Editing a minibinder against a tRNA methyltransferase

The target is tRNA (guanine-N(7)-)-methyltransferase from a Phycisphaerae bacterium, possibly one domain of it.

Target sequence: MSFGLSRGKTLDVGDVGIDMRTLPTFEEGRIDPRSWFANTDAPLEIEIGSGKGTFLLQESQQRVEPNYLGFEWAAEFYRYAADRIRRNHSTNVKMVHGDATEFLRFWCEDNVADVLHLYFSDPWPKTRHHKRRVIQDATLETFHRVLKPGGILHVVTDHEVLWEWCCEHFARNTHLFTMSPFSSSPSAGEGELVGTNFERKYRTEGRPFHATTLKRVT

Starting binder: QKLTLEQNIAKIEEFINEFKKTGSAKYAIDLMEAVYRAMAEDDLDDDEVDELYYLIHVGLRMWLEDDDGDVEFDNAYTDRMLEIIRAR

Computed backbone of the complex, before any changes:
Amino acid sequence: MSFGLSRGKTLDVGDVGIDMRTLPTFEEGRIDPRSWFANTDAPLEIEIGSGKGTFLLQESQQRVEPNYLGFEWAAEFYRYAADRIRRNHSTNVKMVHGDATEFLRFWCEDNVADVLHLYFSDPWPKTRHHKRRVIQDATLETFHRVLKPGGILHVVTDHEVLWEWCCEHFARNTHLFTMSPFSSSPSAGEGELVGTNFERKYRTEGRPFHATTLKRVT
Amino acid sequence: QKLTLEQNIAKIEEFINEFKKTGSAKYAIDLMEAVYRAMAEDDLDDDEVDELYYLIHVGLRMWLEDDDGDVEFDNAYTDRMLEIIRAR
Repeated sequence: MSFGLSRGKTLDVGDVGIDMRTLPTFEEGRIDPRSWFANTDAPLEIEIGSGKGTFLLQESQQRVEPNYLGFEWAAEFYRYAADRIRRNHSTNVKMVHGDATEFLRFWCEDNVADVLHLYFSDPWPKTRHHKRRVIQDATLETFHRVLKPGGILHVVTDHEVLWEWCCEHFARNTHLFTMSPFSSSPSAGEGELVGTNFERKYRTEGRPFHATTLKRVT
Repeated sequence: QKLTLEQNIAKIEEFINEFKKTGSAKYAIDLMEAVYRAMAEDDLDDDEVDELYYLIHVGLRMWLEDDDGDVEFDNAYTDRMLEIIRAR
């Protein structure tokens, strides 16, 4: 019995979907992902963990100028998101099946992204799994390298202990990023941070969120 | 105040039963948070934790993000969550 992503429907990733397994080895050189889009000169925004693609779809329908690149490790989410974006004709979006931090570290060129989005990432509460959290000293170094000067990283979480972890990492990496008040994306509604169904359901239940915008230190 | 493992299991079972009865986002969110709390205890091996994260993502988070409402949730996923946590 399948879950509710697409009951019995055939998902088609089309030209939207990219599988990290098909990329050239990173030993042959890095990749500028802006080259995957028709307008290679447009600003690039990257989402780490795109889920069902709700954020990317709603953003790309309001803003056609930027290119949007989403990463999702779970094949079910990836296929659903890519098919959803394809059916809705958002031509400035690509979805990648794979580990975003691995791509950014090993494949991605320097100074290519204007914005990185990290929304509702997994908390990994056990100490031995903290290495699986997206925010690490090493990943902040990677995010800094990939962002253009003046680039930003948005972080939103619904999990208090993960937020404390993030703040500890931000505080010891002020040579890479400075924290500032969170700035919502244009597709978010009034009073919303991200504007996704997950956020709306959590807000309906009175649950707190934690958010910041990190600015790359040049 | 930290719950005992037995108290956590009881809450997970309650939230699963209420979610099965109601299909309510409230109980899906309560269940997800209770499973995260259970995972913080150090009695599960890495395979069990990885399976719980898979079940949370493919089951609860995928369902919570959906607006279409016409998808049947597979109770085998929530039953498996409880089975894993009860084994400890």

Every structure here is computed, and every statement about binding rests on a prediction rather than a measurement.

Step 1. We change the binder's methionine 39 to isoleucine, alanine 40 to valine, arginine 61 to glutamine and valine 71 to glutamate. Together these edits are predicted to destabilize the complex. Arg61 donates a hydrogen bond to the backbone of target Phe120 and lies against Phe198, which a shorter glutamine may struggle to match. But the variant cannot be placed reliably, so the cause stays open.

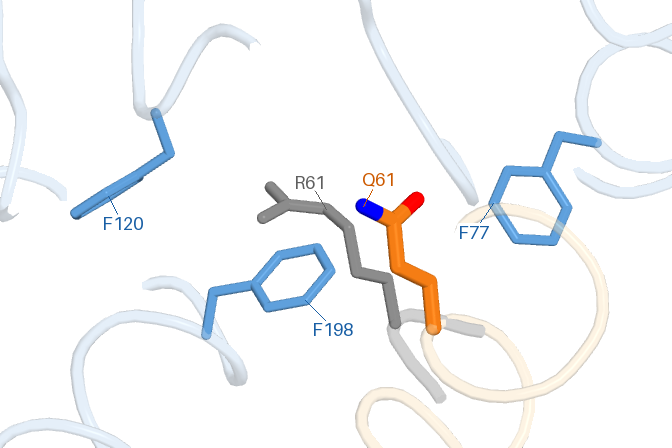
Arginine 61 to glutamine near target Phe77, Phe120 and Phe198, with the old side chain gray, the new one orange and target residues blue. The close-ups each come from a single predicted structure, whose polar contacts are dashed; the discussion ignores those that don't recur across predictions.

Step 2. Next come glutamate 65 to isoleucine and phenylalanine 73 to methionine. The prediction is a less stable complex, with no dependable pose. Glu65 hydrogen-bonds to the backbone of target Phe198, something an isoleucine side chain cannot do. Phe73 only grazes target Phe3, making position 65 the likelier cause.

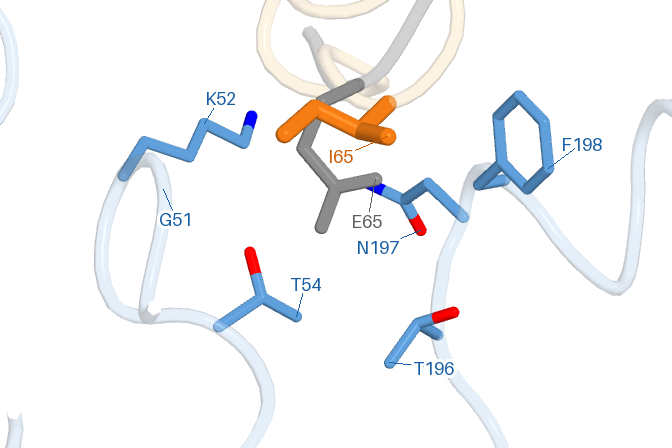
Glutamate 65 to isoleucine beside target Lys52, Thr54, Asn197 and Phe198.

Step 3. We change methionine 32 to phenylalanine, tyrosine 36 to tryptophan, glutamate 65 to aspartate and glutamate 72 to valine. This set is predicted to stabilize the complex and becomes the running best. Where Tyr36 meets only target Pro123, the larger Trp36 spans Asp122 through Pro125. Asp65 keeps its bond to the target's Phe198 backbone and adds hydrogen bonds to Thr54 and the Asn197 backbone. Meanwhile, position 32 loses target Phe198, and position 72 gives up a salt bridge to target Arg7. The gains seem to outweigh the losses, though no edit is tested alone.

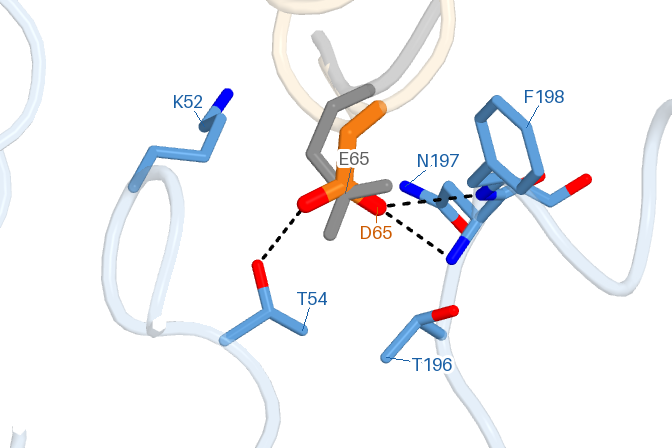
Glutamate 65 to aspartate among target Lys52, Thr54, Asn197 and Phe198.

Step 4. The edits are glutamate 33 to methionine, valine 49 to alanine, aspartate 50 to asparagine and aspartate 65 to glutamate. They are predicted to destabilize the complex greatly, and the pose becomes uncertain. Met33 cannot replace Glu33's hydrogen bond to target Tyr202, and neutral Asn50 cannot form Asp50's salt bridge to target Arg132. Ala49 offers less surface to target His129, while Glu65 may be too long for the aspartate's bonds.

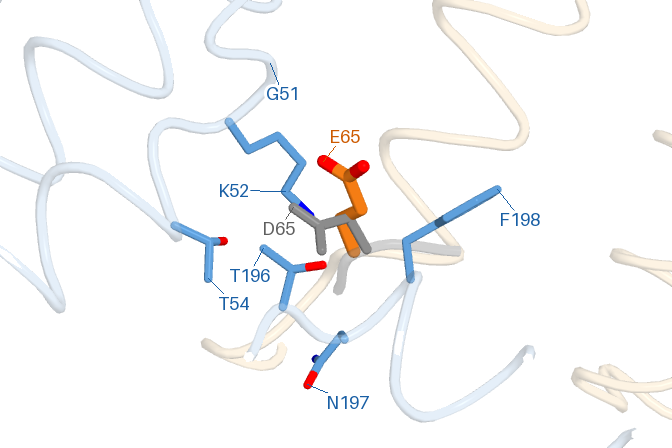
Aspartate 65 to glutamate near target Thr54, Asn197 and Phe198.

Step 5. Now we try aspartate 65 to threonine and arginine 80 to phenylalanine. A large destabilization is predicted, without a trustworthy pose. Threonine is polar, but uncharged and branched, so it may miss the bonds Asp65 makes to target Thr54, Asn197 and Phe198. Arg80 has no lasting target contact, though replacing it could affect the binder itself.

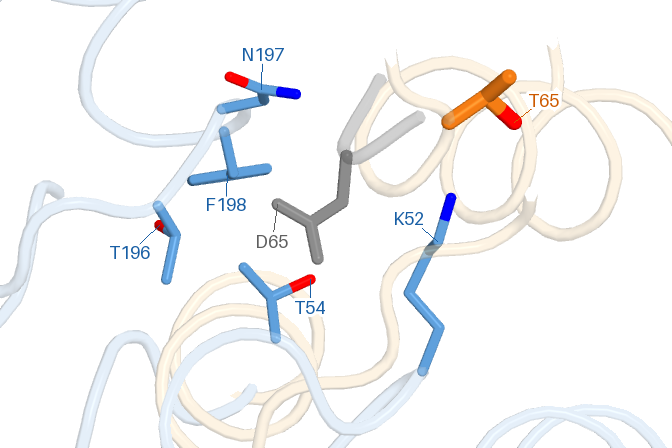
Aspartate 65 to threonine, overlaid on the earlier pose, near target Thr54, Asn197 and Phe198.

Step 6. We take tryptophan 36 to tyrosine, aspartate 46 to asparagine, histidine 57 to asparagine and methionine 62 to alanine. The modelled complex is far less stable and has no clear arrangement. Three side chains shrink: Trp36 on the target's Asp122 to Pro125 loop, His57 on Trp73 and Phe77, and Met62 on Phe3, Phe77 and Tyr80. Position 46 also loses the charge that pairs with target Arg128. Any of these could matter.

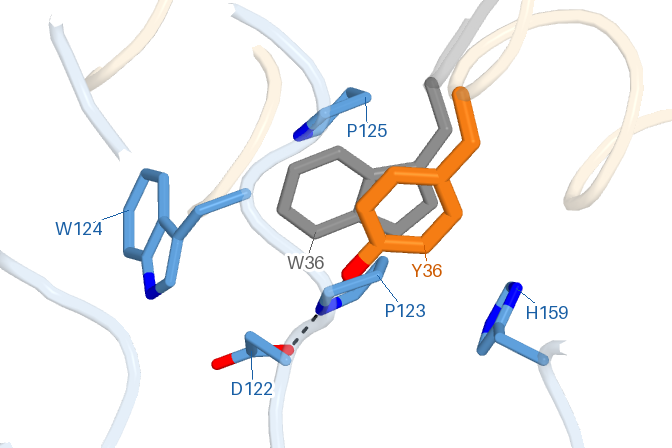
Tryptophan 36 to tyrosine beside target Asp122, Pro123, Trp124 and Pro125.

Step 7. Here we have aspartate 43 to phenylalanine, valine 58 to isoleucine, methionine 62 to glutamine and aspartate 70 to arginine. These are predicted to destabilize the complex severely, leaving its geometry unresolved. Gln62 puts a polar amide where methionine lies among target aromatic rings. Asp70 bonds to target Ser6 through its backbone, which arginine could retain, but a positive charge may sit poorly near target Lys9 and Arg87.

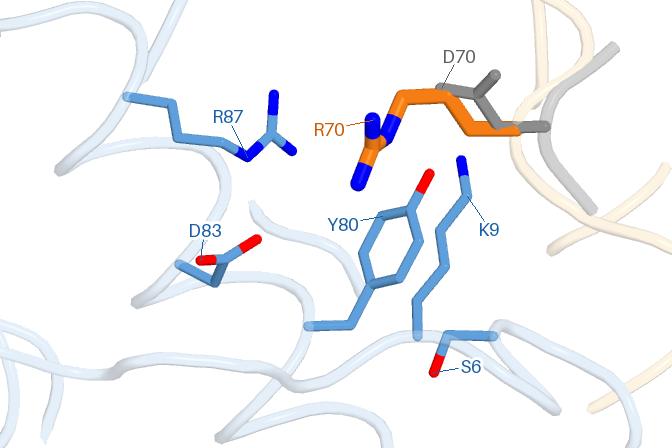
Aspartate 70 to arginine near target Ser6, Lys9, Tyr80 and Arg87.

Step 8. We change methionine 39 to valine and leucine 55 to lysine. Predicted stability falls sharply, and no reliable pose emerges. Met39 only brushes target Trp124 and Lys126, and Leu55 rests on target Met1. Such modest contacts hardly explain the loss; valine's poorer fit to a helix may contribute.

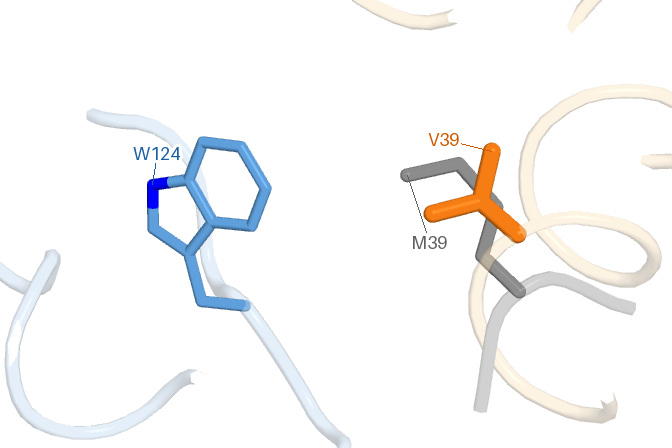
Methionine 39 to valine beside target Trp124.

Step 9. We pair tyrosine 54 to arginine with leucine 55 to lysine. The pair is predicted to stabilize the complex greatly and gives the new running best. Tyr54 hydrogen-bonds to target Glu76, whereas Arg54 forms a salt bridge with Asp122 and lies against Trp124. Arginine suits an acid next to an aromatic ring, offering both charge and a flat surface. Lys55 leaves target Met1 and just skims Phe3, so arginine is the likelier contributor, although it is never tested alone. Elsewhere, binder Trp36 trades target Asp122 and Trp124 for His159, and binder Phe32 settles against target Tyr202.

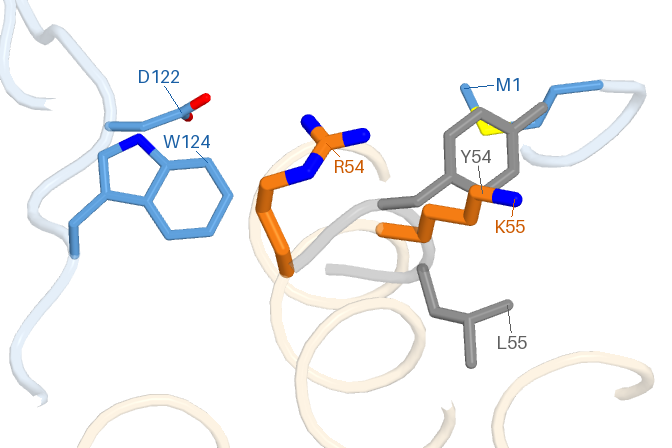
Tyrosine 54 to arginine and leucine 55 to lysine, with the old binder overlaid on the new pose, near target Met1, Asp122 and Trp124.

Step 10. Next are methionine 39 to valine and tyrosine 77 to leucine. The complex is predicted to be strongly destabilized, with its pose in doubt. Met39 now rests on target Pro125, and Tyr77 covers target Met1 and Phe3. Both replacements are smaller and may leave those surfaces exposed.

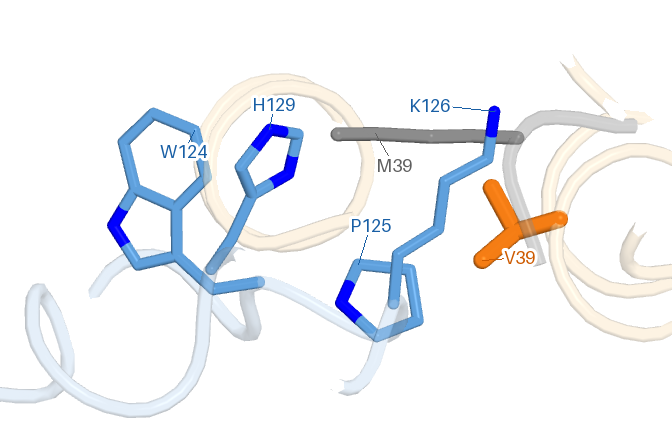
Methionine 39 to valine, overlaid on the earlier pose, near target Trp124, Pro125 and Lys126.

Step 11. We combine arginine 54 to tyrosine with tyrosine 77 to leucine. This too is predicted to destabilize the complex heavily and yields no convincing pose. Tyrosine cannot make Arg54's salt bridge to target Asp122. However, Leu77 is shared with the previous step, so we cannot pin the loss on position 54.

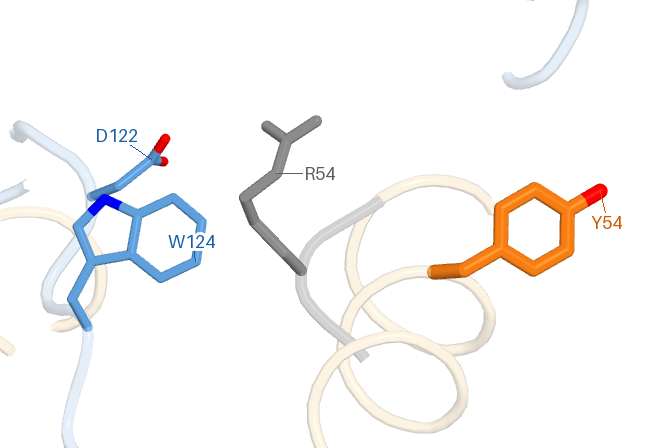
Arginine 54 to tyrosine, overlaid on the earlier pose, beside target Asp122 and Trp124.

Step 12. The edits are leucine 60 to tyrosine and aspartate 74 to serine. We get a much less stable predicted complex and no settled placement. Both original residues meet target Phe3, Leu60 only lightly. Tyrosine might crowd that spot and serine might cover less of it, but the contacts do not decide the matter.

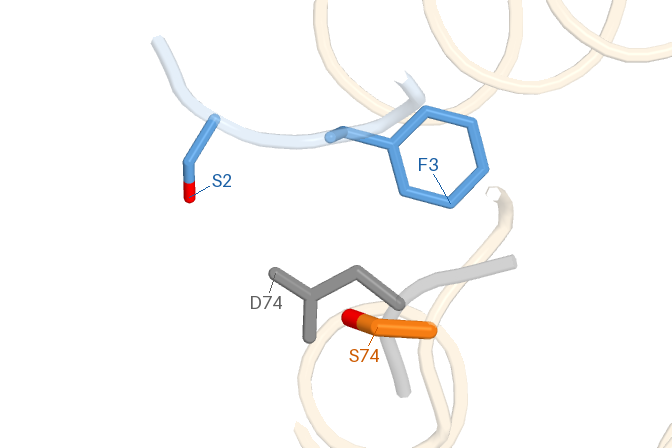
Aspartate 74 to serine, overlaid on the earlier pose, near target Ser2 and Phe3.

Step 13. We change glutamate 33 to proline, tryptophan 36 to tyrosine, methionine 39 to valine and aspartate 46 to asparagine. Major destabilization is predicted, again without a credible pose. Proline cannot keep Glu33's hydrogen bond to target Tyr202 or its salt bridge to Arg207, and it probably distorts the binder's second helix. Tyr36 also offers less surface than tryptophan to target Pro123, His159 and Val161.

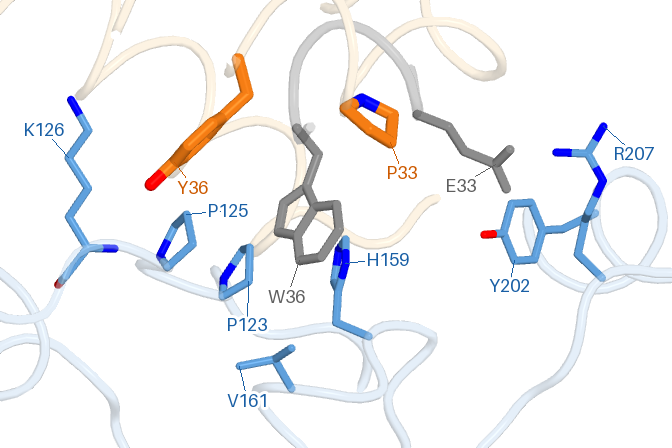
Tryptophan 36 to tyrosine and glutamate 33 to proline, overlaid on the earlier pose, near target Pro123, His159, Tyr202 and Arg207.

Step 14. Now come aspartate 46 to tryptophan and valine 71 to asparagine. They are predicted to destabilize the complex substantially. Asp46 sits at the edge of target Arg128, while Trp46 finds no stable partner. Asn71 exchanges valine's packing against target Gly4 and Lys52 for a hydrogen bond to Lys52. Binder Trp36 also loses target Val161, and binder Asp65 loses a bond to target Asn197. The new contacts apparently do not compensate.

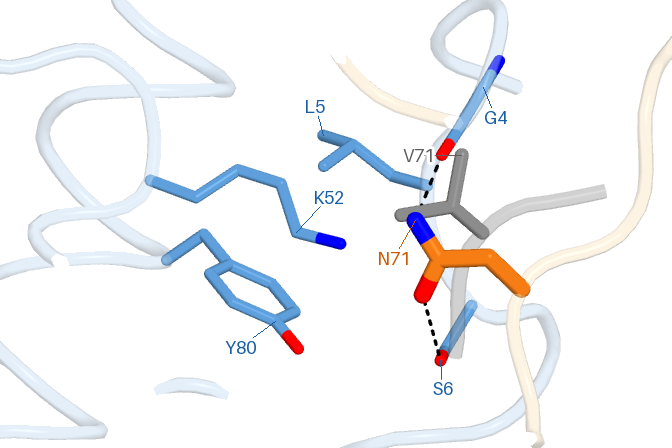
Valine 71 to asparagine near target Gly4, Ser6 and Lys52.

Step 15. We try aspartate 46 to asparagine and glutamate 51 to aspartate. The two are predicted to destabilize the complex. Position 46 grazes target Arg128 before and after, and position 51 holds no persistent target contact. Binder Asp70 loses its salt bridge to target Arg7, and attraction to Arg128 may weaken, but the local contacts explain little.

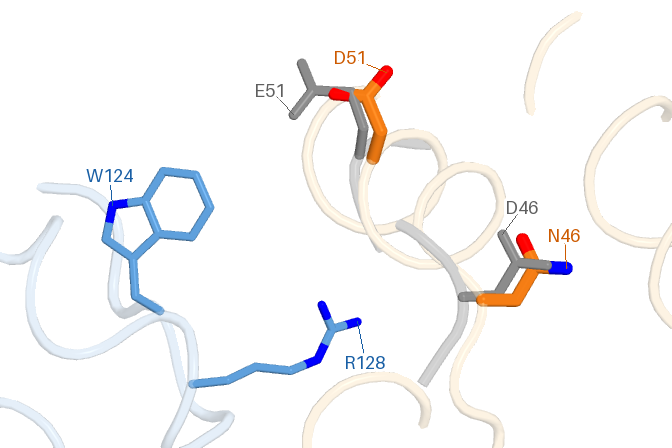
Aspartate 46 to asparagine and glutamate 51 to aspartate, with target Trp124 and Arg128.

The best design overall is the one from step 9, which also carries the four edits of step 3. Its modelled interface is confident, and it is predicted to form a far more stable complex than the starting binder.

Final binder: QKLTLEQNIAKIEEFINEFKKTGSAKYAIDLFEAVWRAMAEDDLDDDEVDELYRKIHVGLRMWLDDDDGDVVFDNAYTDRMLEIIRAR

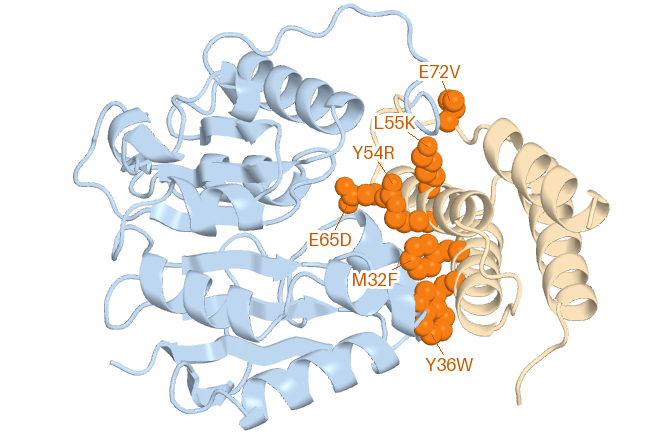
The final complex, with the target pale blue, the binder pale orange and side chains that differ from the start as orange spheres.

So what does this target want? Because the edits come in groups, the advice is inferred. On the binder's third helix, the predictions favor arginine at 54 for target Asp122 and Trp124, arginine at 61 for Asp158 and Phe198, and methionine at 62 against Phe77. At binder position 65 they favor a short acid that bonds to target Thr54 and the Asn197 and Phe198 backbone.

On the second helix, they favor aromatic bulk at 32 and 36 against target Tyr202, Pro123 and His159, glutamate at 33 for Tyr202 and Arg207, and methionine at 39 by Pro125. Around the edges, binder aspartates meet target Arg128, Lys52 and Arg7, while binder Val71 and Tyr77 cover the target's N-terminal stretch.

The predictions argue against neutralizing or reversing interface acids at 33, 46, 50, 65 and 70, shrinking side chains at 36, 39, 62 and 77, and putting proline into the second helix.